# Designing a minibinder against an HNH endonuclease

The target is an HNH endonuclease from Paenibacillus, or possibly one domain of it.

Target sequence: MSAFGFHPVQKPKHKRNKPTAKQRGLISKDVYAAAMERSGGRCERCGKAGELQCAHLLRRWQIEGETMVNDVAMLCGPSVNSGTCHHYVDYTKEGKQWGYDFRERLYGR

Starting binder: SLEERFEEYISRAFAEIRRRPGRGEIINEVFDDFMDDFLEYPPDEQREFLRVARRVAERIRGESEPAQAIYDLVEEAIRFFLQ

Here is the predicted structure of the unmutated complex.
């Protein structure tokens, strides 16, 4: 049990230009199309064609502005199925690290 | 306070694990919710909180596999925001 009581945490009331974490995580149609074009219609981890989903390669709270094409990969899905690459990247430690590494390659780093 | 919100995150994460014990990644999902709140704070408060969060996470990290996962997430955030 916390030694401190819960207090409502108020978000800033000011109108600001900063995007929320939800807005940072939005994948625009242009980003989706560019990622699909880069992928050639295949999963960017395993190479199989099929049911692809656009998956973030980093956590939404790590995105500074908006999601860009090099922040995502087309991966076989759905993410709820444990045999897919989207599941791997979203739900395993090794997969998350693969996502970070792939993103670094996309940015030429 | 961010410390109070972090304690709420820990409590919620453990409650979710008890409810669905086969999904260790639920800790990441609940952490994303906390981070939405964290991102609304000024950078100076974020930075000070992360130093406090490391101490809290270090205190619990040996208690269980979920506690270690919380520690790992806090370390990841520190690497991202304090570098």
């Amino acid at each position: 049990m916390s030694a401190f009581g819960f207090h409502p945490v108020q978000k800033p009331k000011h109108k600001r230009n900063k995007p929320t974490a939800k807005q940072r995580g939005l994948i625009s149609k242009d980003v989706y199309a560019a990622a699909m074009e880069r992928s050639g219609g295949r999963c960017e981890r395993c190479g199989k064609a099929g049911e692809l989903q656009c998956a973030h390669l980093l956590r939404r709270w790590q995105i500074e502005g908006e999601t860009m094409v090099n922040d995502v990969a087309m991966l076989c899905g759905p993410s709820v199925n444990s045999g897919t690459c989207h599941h791997y990247v979203d739900y395993t430690k090794e997969g998350k690290q693969w996502g970070y590494d792939f993103r670094e390659r996309l940015y030429g780093r | 306070s961010l410390e109070e919100r972090f304690e709420e995150y820990i409590s919620r994460a453990f409650a979710e694990i008890r409810r669905r014990p086969g999904r260790g990644e639920i800790i990441n999902e609940v952490f994303d919710d906390f981070m939405d709140d964290f991102l609304e704070y000024p950078p100076d408060e974020q930075r000070e909180f992360l130093r406090v969060a490391r101490r809290v996470a270090e205190r619990i990290r040996g208690e269980s596999e979920p506690a270690q996962a919380i520690y790992d997430l806090v370390e990841e955030a520190i690497r991202f925001f304090l570098q």

Every structure and change in binding here is computed, not measured.

## 1. Arg5Glu, Leu39Met and Glu48Val

As I read the prediction, this trio is a non-event for binding, so the starting design remains the baseline. In the binder's helix 2, Leu39 rests against target Arg24, whereas Met39 meets target Lys18 in a shifted pose. Glu5, in helix 1, only grazes target Val9, and position 48, in helix 3, has no lasting contact either way.

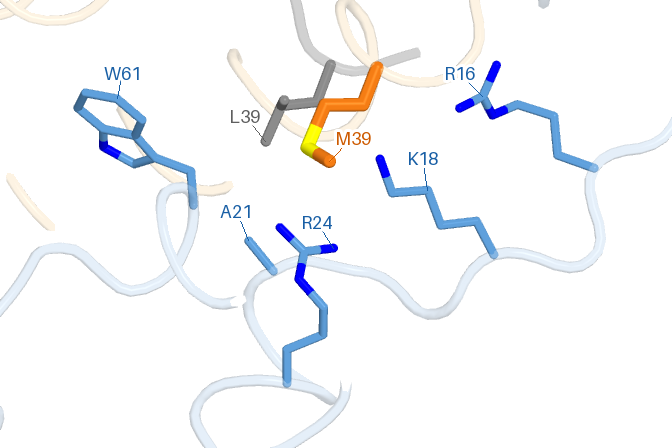
Leu39Met, with the old side chain in gray, the new one in orange, and target residues including Lys18, Arg24 and Trp61 in blue. Each close-up shows one of several predicted models, with close polar atoms joined by dashes; the text goes by what most predictions agree on, which may be fewer bonds.

## 2. Glu25Gly and Phe31Tyr

In silico, this variant's affinity declines relative to the baseline. The binder's loop residue Glu25 originally leans on target Tyr91, and Phe31, in helix 2, on target Trp61. The variant cannot be placed reliably. Glycine may loosen the loop, or tyrosine's hydroxyl may fit poorly beside the tryptophan.

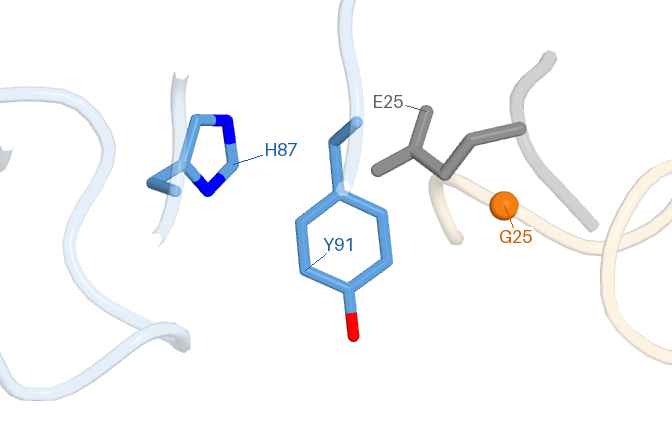
Glu25Gly, overlaid on the earlier pose, near target His87 and Tyr91.

## 3. Met35Ser

With Met35Ser introduced, predicted affinity falls. Met35, in helix 2, lies against target Trp61, and with serine no convincing bound arrangement emerges. A short polar side chain probably cannot cover the broad indole ring as methionine does.

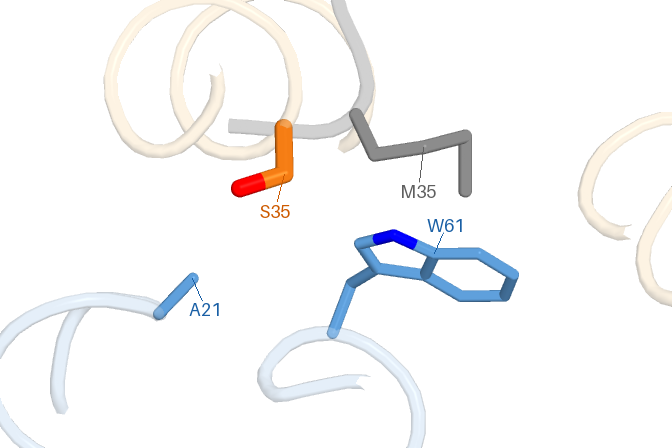
Met35Ser beside target Ala21 and Trp61.

## 4. Ala69Arg

In the model, Ala69Arg appears to boost binding, and it becomes the baseline. Ala69, in helix 4, has no steady partner, but arginine reaches target Tyr91. Its long chain and flat, charged tip suit an aromatic neighbor, which may explain the gain. The binder also repositions, losing Glu25's contact with that tyrosine and Asp72's salt bridge to target Lys93.

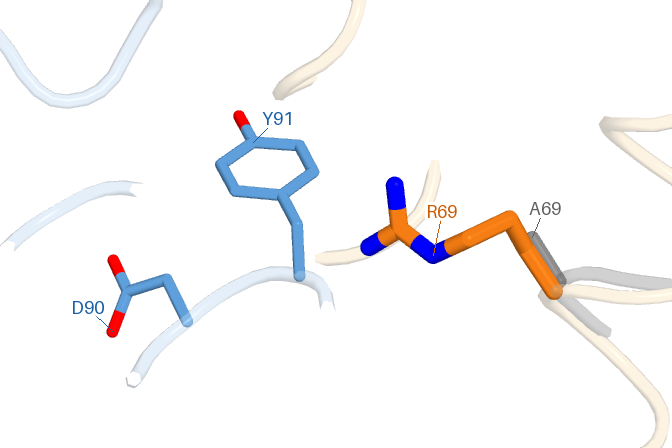
Ala69Arg near target Asp90 and Tyr91, with the old binder overlaid on the new pose.

## 5. Ile26Asn, Asn28Leu and Asp33Ser

I read these substitutions as a large predicted gain, and all three carry forward. In helix 2, Asn28 only skims target Arg59 and Asp90, while Leu28 settles against target Asp90 and Tyr91, plausibly giving the ring a better nonpolar partner. The binder's new Asn26 brushes that ring from the loop, and Ser33 gives up a salt bridge to target Lys22.

The pose shifts too, bringing helix 1 against target Phe4 and Phe6. No single substitution can take the credit.

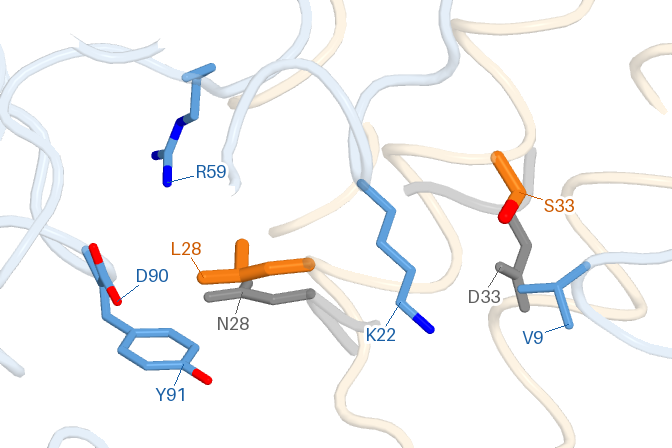
Asn28Leu and Asp33Ser with target Lys22, Arg59, Asp90 and Tyr91.

## 6. Ser33Asp

The computed affinity of Ser33Asp is on par with the baseline, so serine stays. The restored aspartate touches target Ala3 and Phe4, where serine has no stable contact. This reversal suggests that the previous gain owes more to binder positions 26 and 28, alone or together.

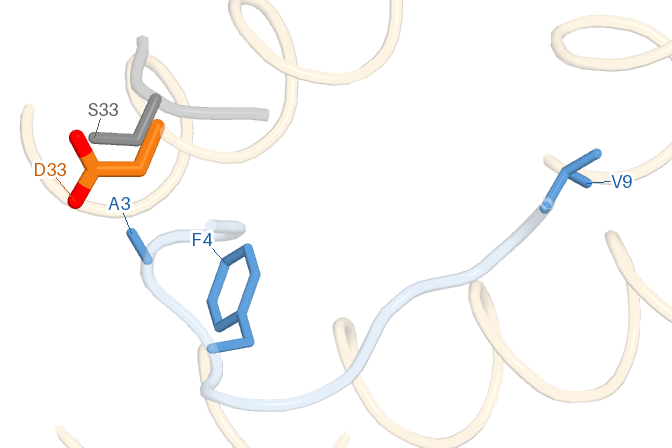
Ser33Asp near target Ala3, Phe4 and Val9.

## 7. Ser33Met and Asp36Trp

With this helix 2 pair in place, modelled affinity falls sharply. Binder Asp36 sits against target Thr20 and Ala21 and hydrogen-bonds to the latter's backbone. Tryptophan keeps a backbone bond but trades Thr20 for target Lys22, while binder Met33 picks up target Ala3. Binder Leu39 also loses its backbone hydrogen bond to target Lys18. A bulky ring may fit this stretch poorly, though methionine could share the blame.

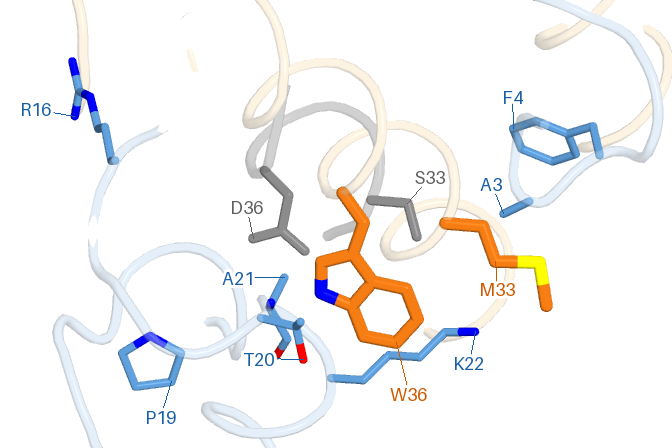
Asp36Trp and Ser33Met with target Ala3, Thr20, Ala21 and Lys22.

## 8. Glu16Ser, Glu25Pro and Leu28Trp

By the calculation, this combination appears to compromise binding severely. In helix 1, Ser16 loses glutamate's contact with target Phe6. Binder Trp28 still meets target Tyr91 but exchanges target Asp90 for Arg59, and loop position 25 stays unengaged. The pose moves, and helix 1 sheds further contacts with target Phe4 and Phe6. The shorter serine, rigid proline or larger tryptophan could each contribute.

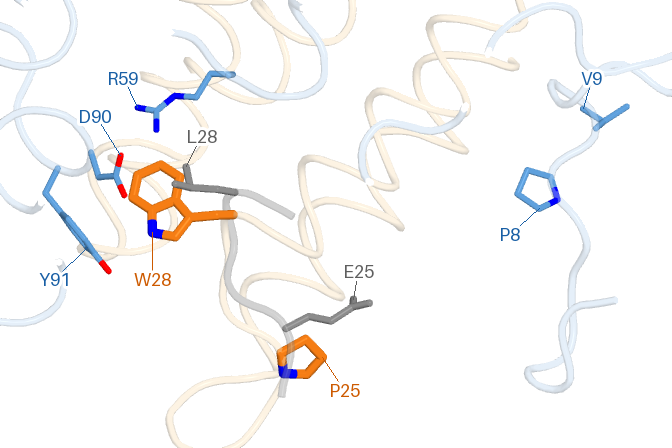
Leu28Trp and Glu25Pro with target Arg59, Asp90 and Tyr91.

## 9. Arg12Ala and Arg23Lys

The way I see it, this pair is a predicted gain for binding, and it joins the baseline. In helix 1, alanine gives up Arg12's contact with target Phe6. At binder loop position 23, neither arginine nor lysine holds on to the target. Alanine suits helices, but the contacts do not explain the improvement.

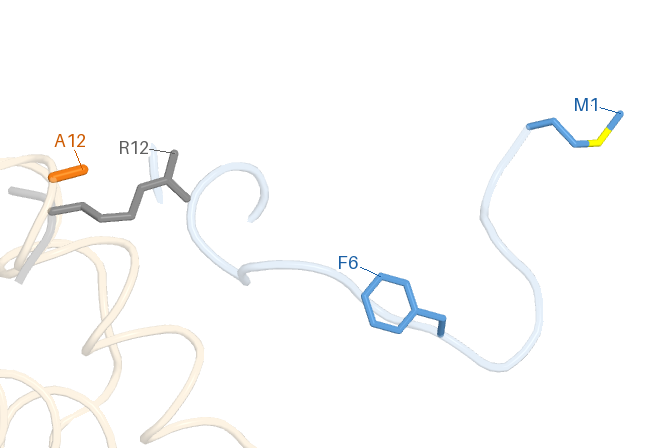
Arg12Ala near target Met1 and Phe6.

## 10. Leu73Glu

In silico, the Leu73Glu variant's affinity drops far below the baseline. Leu73, in helix 4, rests on target Arg59, and glutamate forms salt bridges with target Arg59 and Lys96. Meanwhile, binder Phe31 loses its packing against target Trp61, and binder Asp32 its hydrogen bond to that ring. The new charge pairs seem a poor trade for that grip.

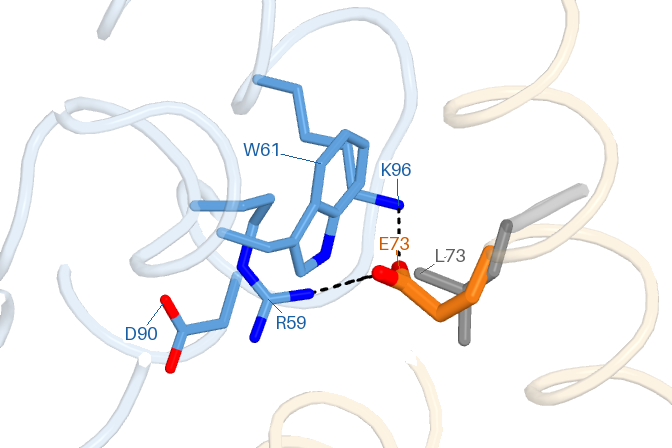
Leu73Glu among target Arg59, Trp61, Asp90 and Lys96.

## 11. Glu40His, Phe80His and Phe81Val

Once these three are introduced, predicted affinity falls steeply. Glu40, in helix 2, touches target His14 and hydrogen-bonds to the backbone of target Lys18, whereas histidine merely grazes target Lys15 and Arg16. In helix 4, His80 keeps target Gln62 and adds Trp61, which the smaller Val81 still reaches. Binder Phe31 and Asp32 again lose contacts with that tryptophan, so the damage may be spread across both patches.

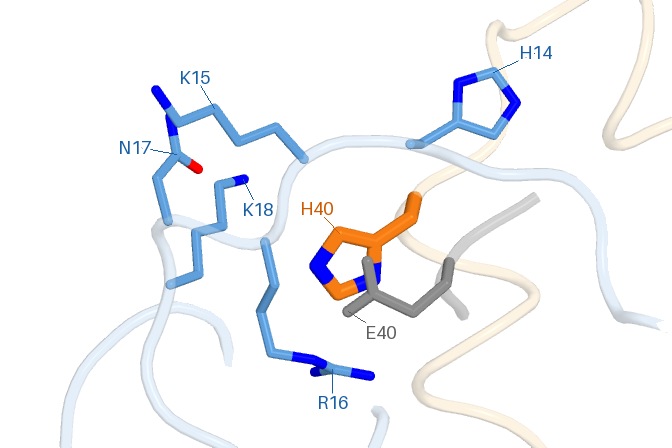
Glu40His beside target His14, Lys15, Arg16 and Lys18.

## 12. Tyr41Lys

According to the model, Tyr41Lys appears to strengthen binding, and it is kept. Tyr41, in the loop after helix 2, lies against target Lys11. Lysine finds no lasting partner, and binder Asp37 loses its salt bridge to the same Lys11. These losses offer no clear reason for the gain.

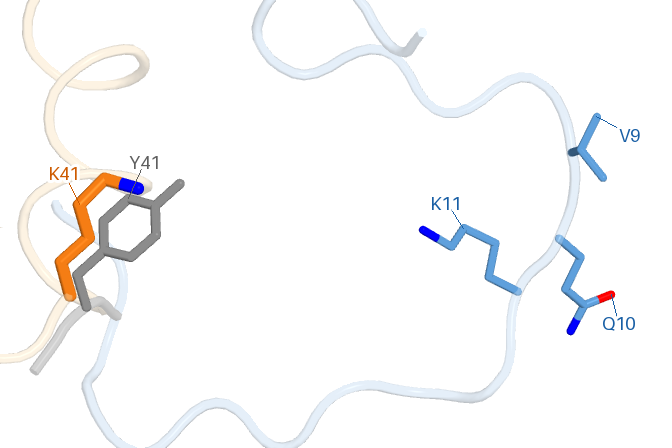
Tyr41Lys near target Val9, Gln10 and Lys11.

## 13. Glu40Leu

To my eye, Glu40Leu is a large loss for predicted binding. In the baseline, binder Glu40 forms a salt bridge with target Arg16 and hydrogen-bonds to the backbone of target Asn17 and Lys18. Leucine can do neither and only brushes Lys18. As a lone substitution, it is good evidence that this basic loop favors a carboxylate over a nonpolar side chain.

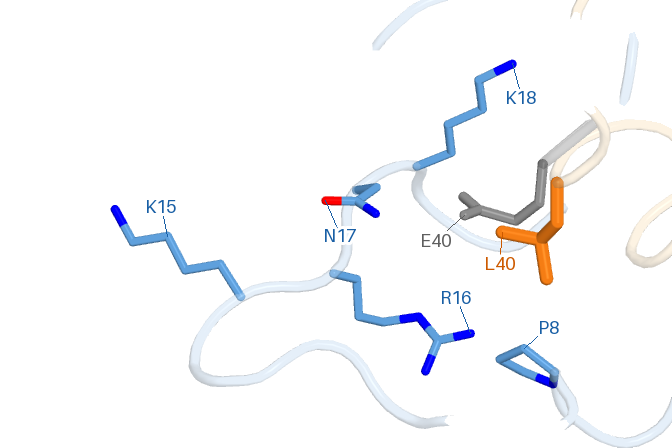
Glu40Leu with target Arg16, Asn17 and Lys18.

## 14. Ala13Leu and Phe34Tyr

Computed affinity for this variant declines markedly from the baseline. Position 13, in helix 1, has no steady target contact before or after, and Tyr34, in helix 2, loses phenylalanine's faint touch on target Phe4. The pose shifts, costing binder Asp32 its packing against target Trp61 and binder Arg69 its hydrogen bond to the backbone of target Tyr91. The larger side chains may disturb how the binder's own helices fit together.

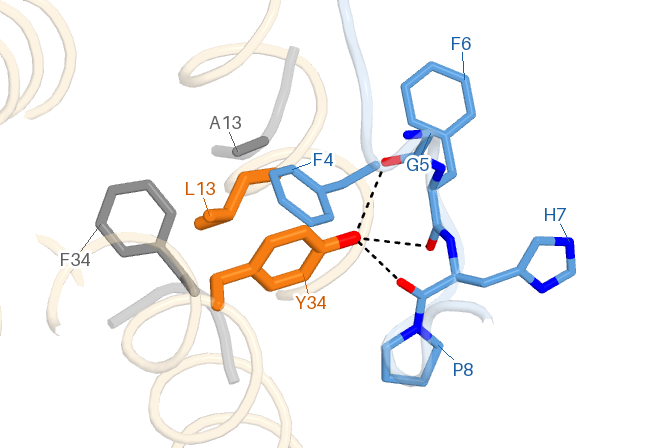
Phe34Tyr and Ala13Leu near target Phe4, Gly5 and Phe6.

## 15. Phe34Leu

With Phe34Leu alone, expected affinity falls. The light contact with target Phe4 disappears, as does the packing of binder Asp32 against target Trp61 and binder Leu39 against target Arg24. Variants with both a larger and a smaller residue here fare worse, so phenylalanine's shape may help position helix 2.

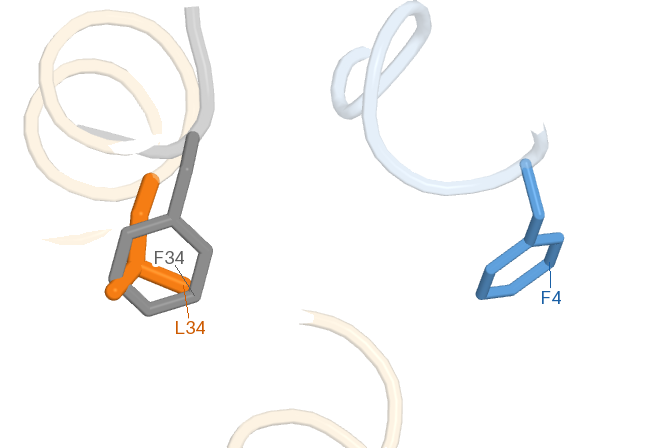
Phe34Leu beside target Phe4.

## 16. Asp32Met

In the prediction, Asp32Met appears to weaken binding greatly. Asp32, in helix 2, nestles among target Ala21, Arg60 and Trp61, making a salt bridge to the arginine and a hydrogen bond to the tryptophan. The methionine variant yields no trustworthy pose, probably because an uncharged, greasy side chain cannot replace those polar links.

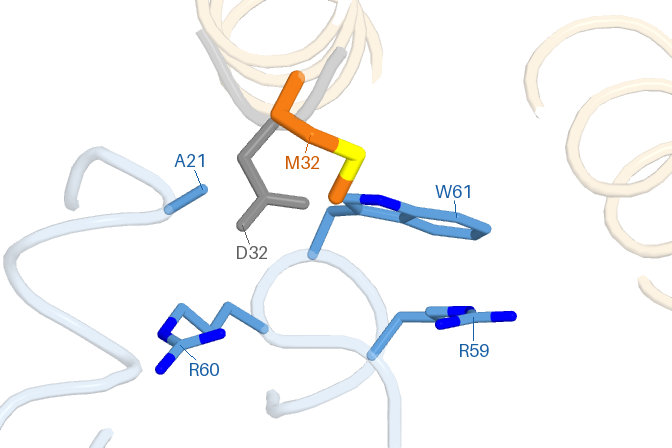
Asp32Met, overlaid on the earlier pose, with target Ala21, Arg60 and Trp61.

## 17. Val30Lys

I take Val30Lys to be a non-event for predicted binding, and the baseline stands. Val30, in helix 2, just reaches target Phe4, while lysine makes no persistent contact. That glancing touch seems to contribute little.

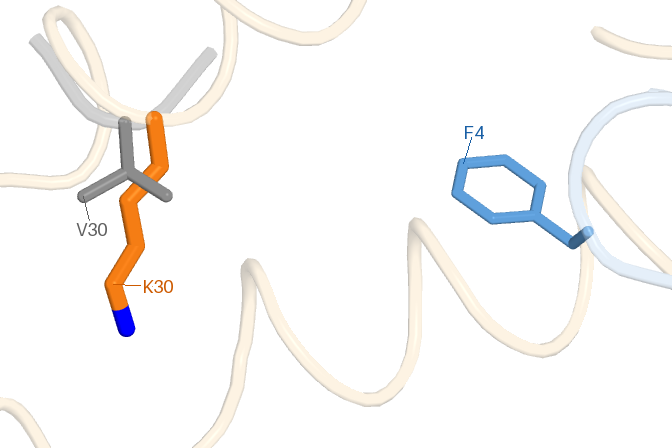
Val30Lys near target Phe4.

## The resulting design

The best design is variant 12, which carries Arg12Ala, Arg23Lys, Ile26Asn, Asn28Leu, Asp33Ser, Tyr41Lys and Ala69Arg. It is predicted to bind far better than the starting binder, with a confidently modelled interface.

Final binder: SLEERFEEYISAAFAEIRRRPGKGENILEVFDSFMDDFLEKPPDEQREFLRVARRVAERIRGESEPAQRIYDLVEEAIRFFLQ

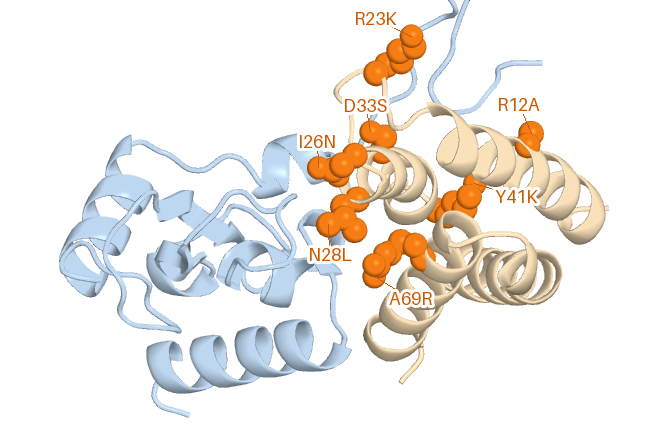
The whole final complex, with the target in pale blue, the binder in pale orange, and side chains that differ from the start as orange spheres.

## What this target wants from a binder

The predictions favor a nonpolar cradle around target Trp61, built from binder Phe31, Met35, Leu39, Ala77 and Phe81, with Phe80 against neighboring target Gln62. Target Tyr91 offers a second anchor, met by the binder's long Arg69 and nonpolar Leu28, although the leucine's benefit is never isolated.

They also favor well-placed acidic side chains along helix 2. Binder Asp32 engages target Arg60 and Trp61, and binder Glu40 holds the target's Arg16 to Lys18 loop. A nonpolar replacement at either is very costly in the model. Binder Asp36, bonded to the backbone of target Ala21, looks worth keeping on less direct evidence. Binder Glu76 adds a salt bridge to target Arg59 but is never varied.

The predictions argue against shrinking binder Met35 to serine, replacing Phe34, or adding charge at Leu73, and they suggest caution with tryptophan at binder positions 28 and 36. Positions 30 and 33 look more forgiving. New contacts alone are a poor guide: even added salt bridges can accompany weaker predicted binding when the hold on target Trp61 slips.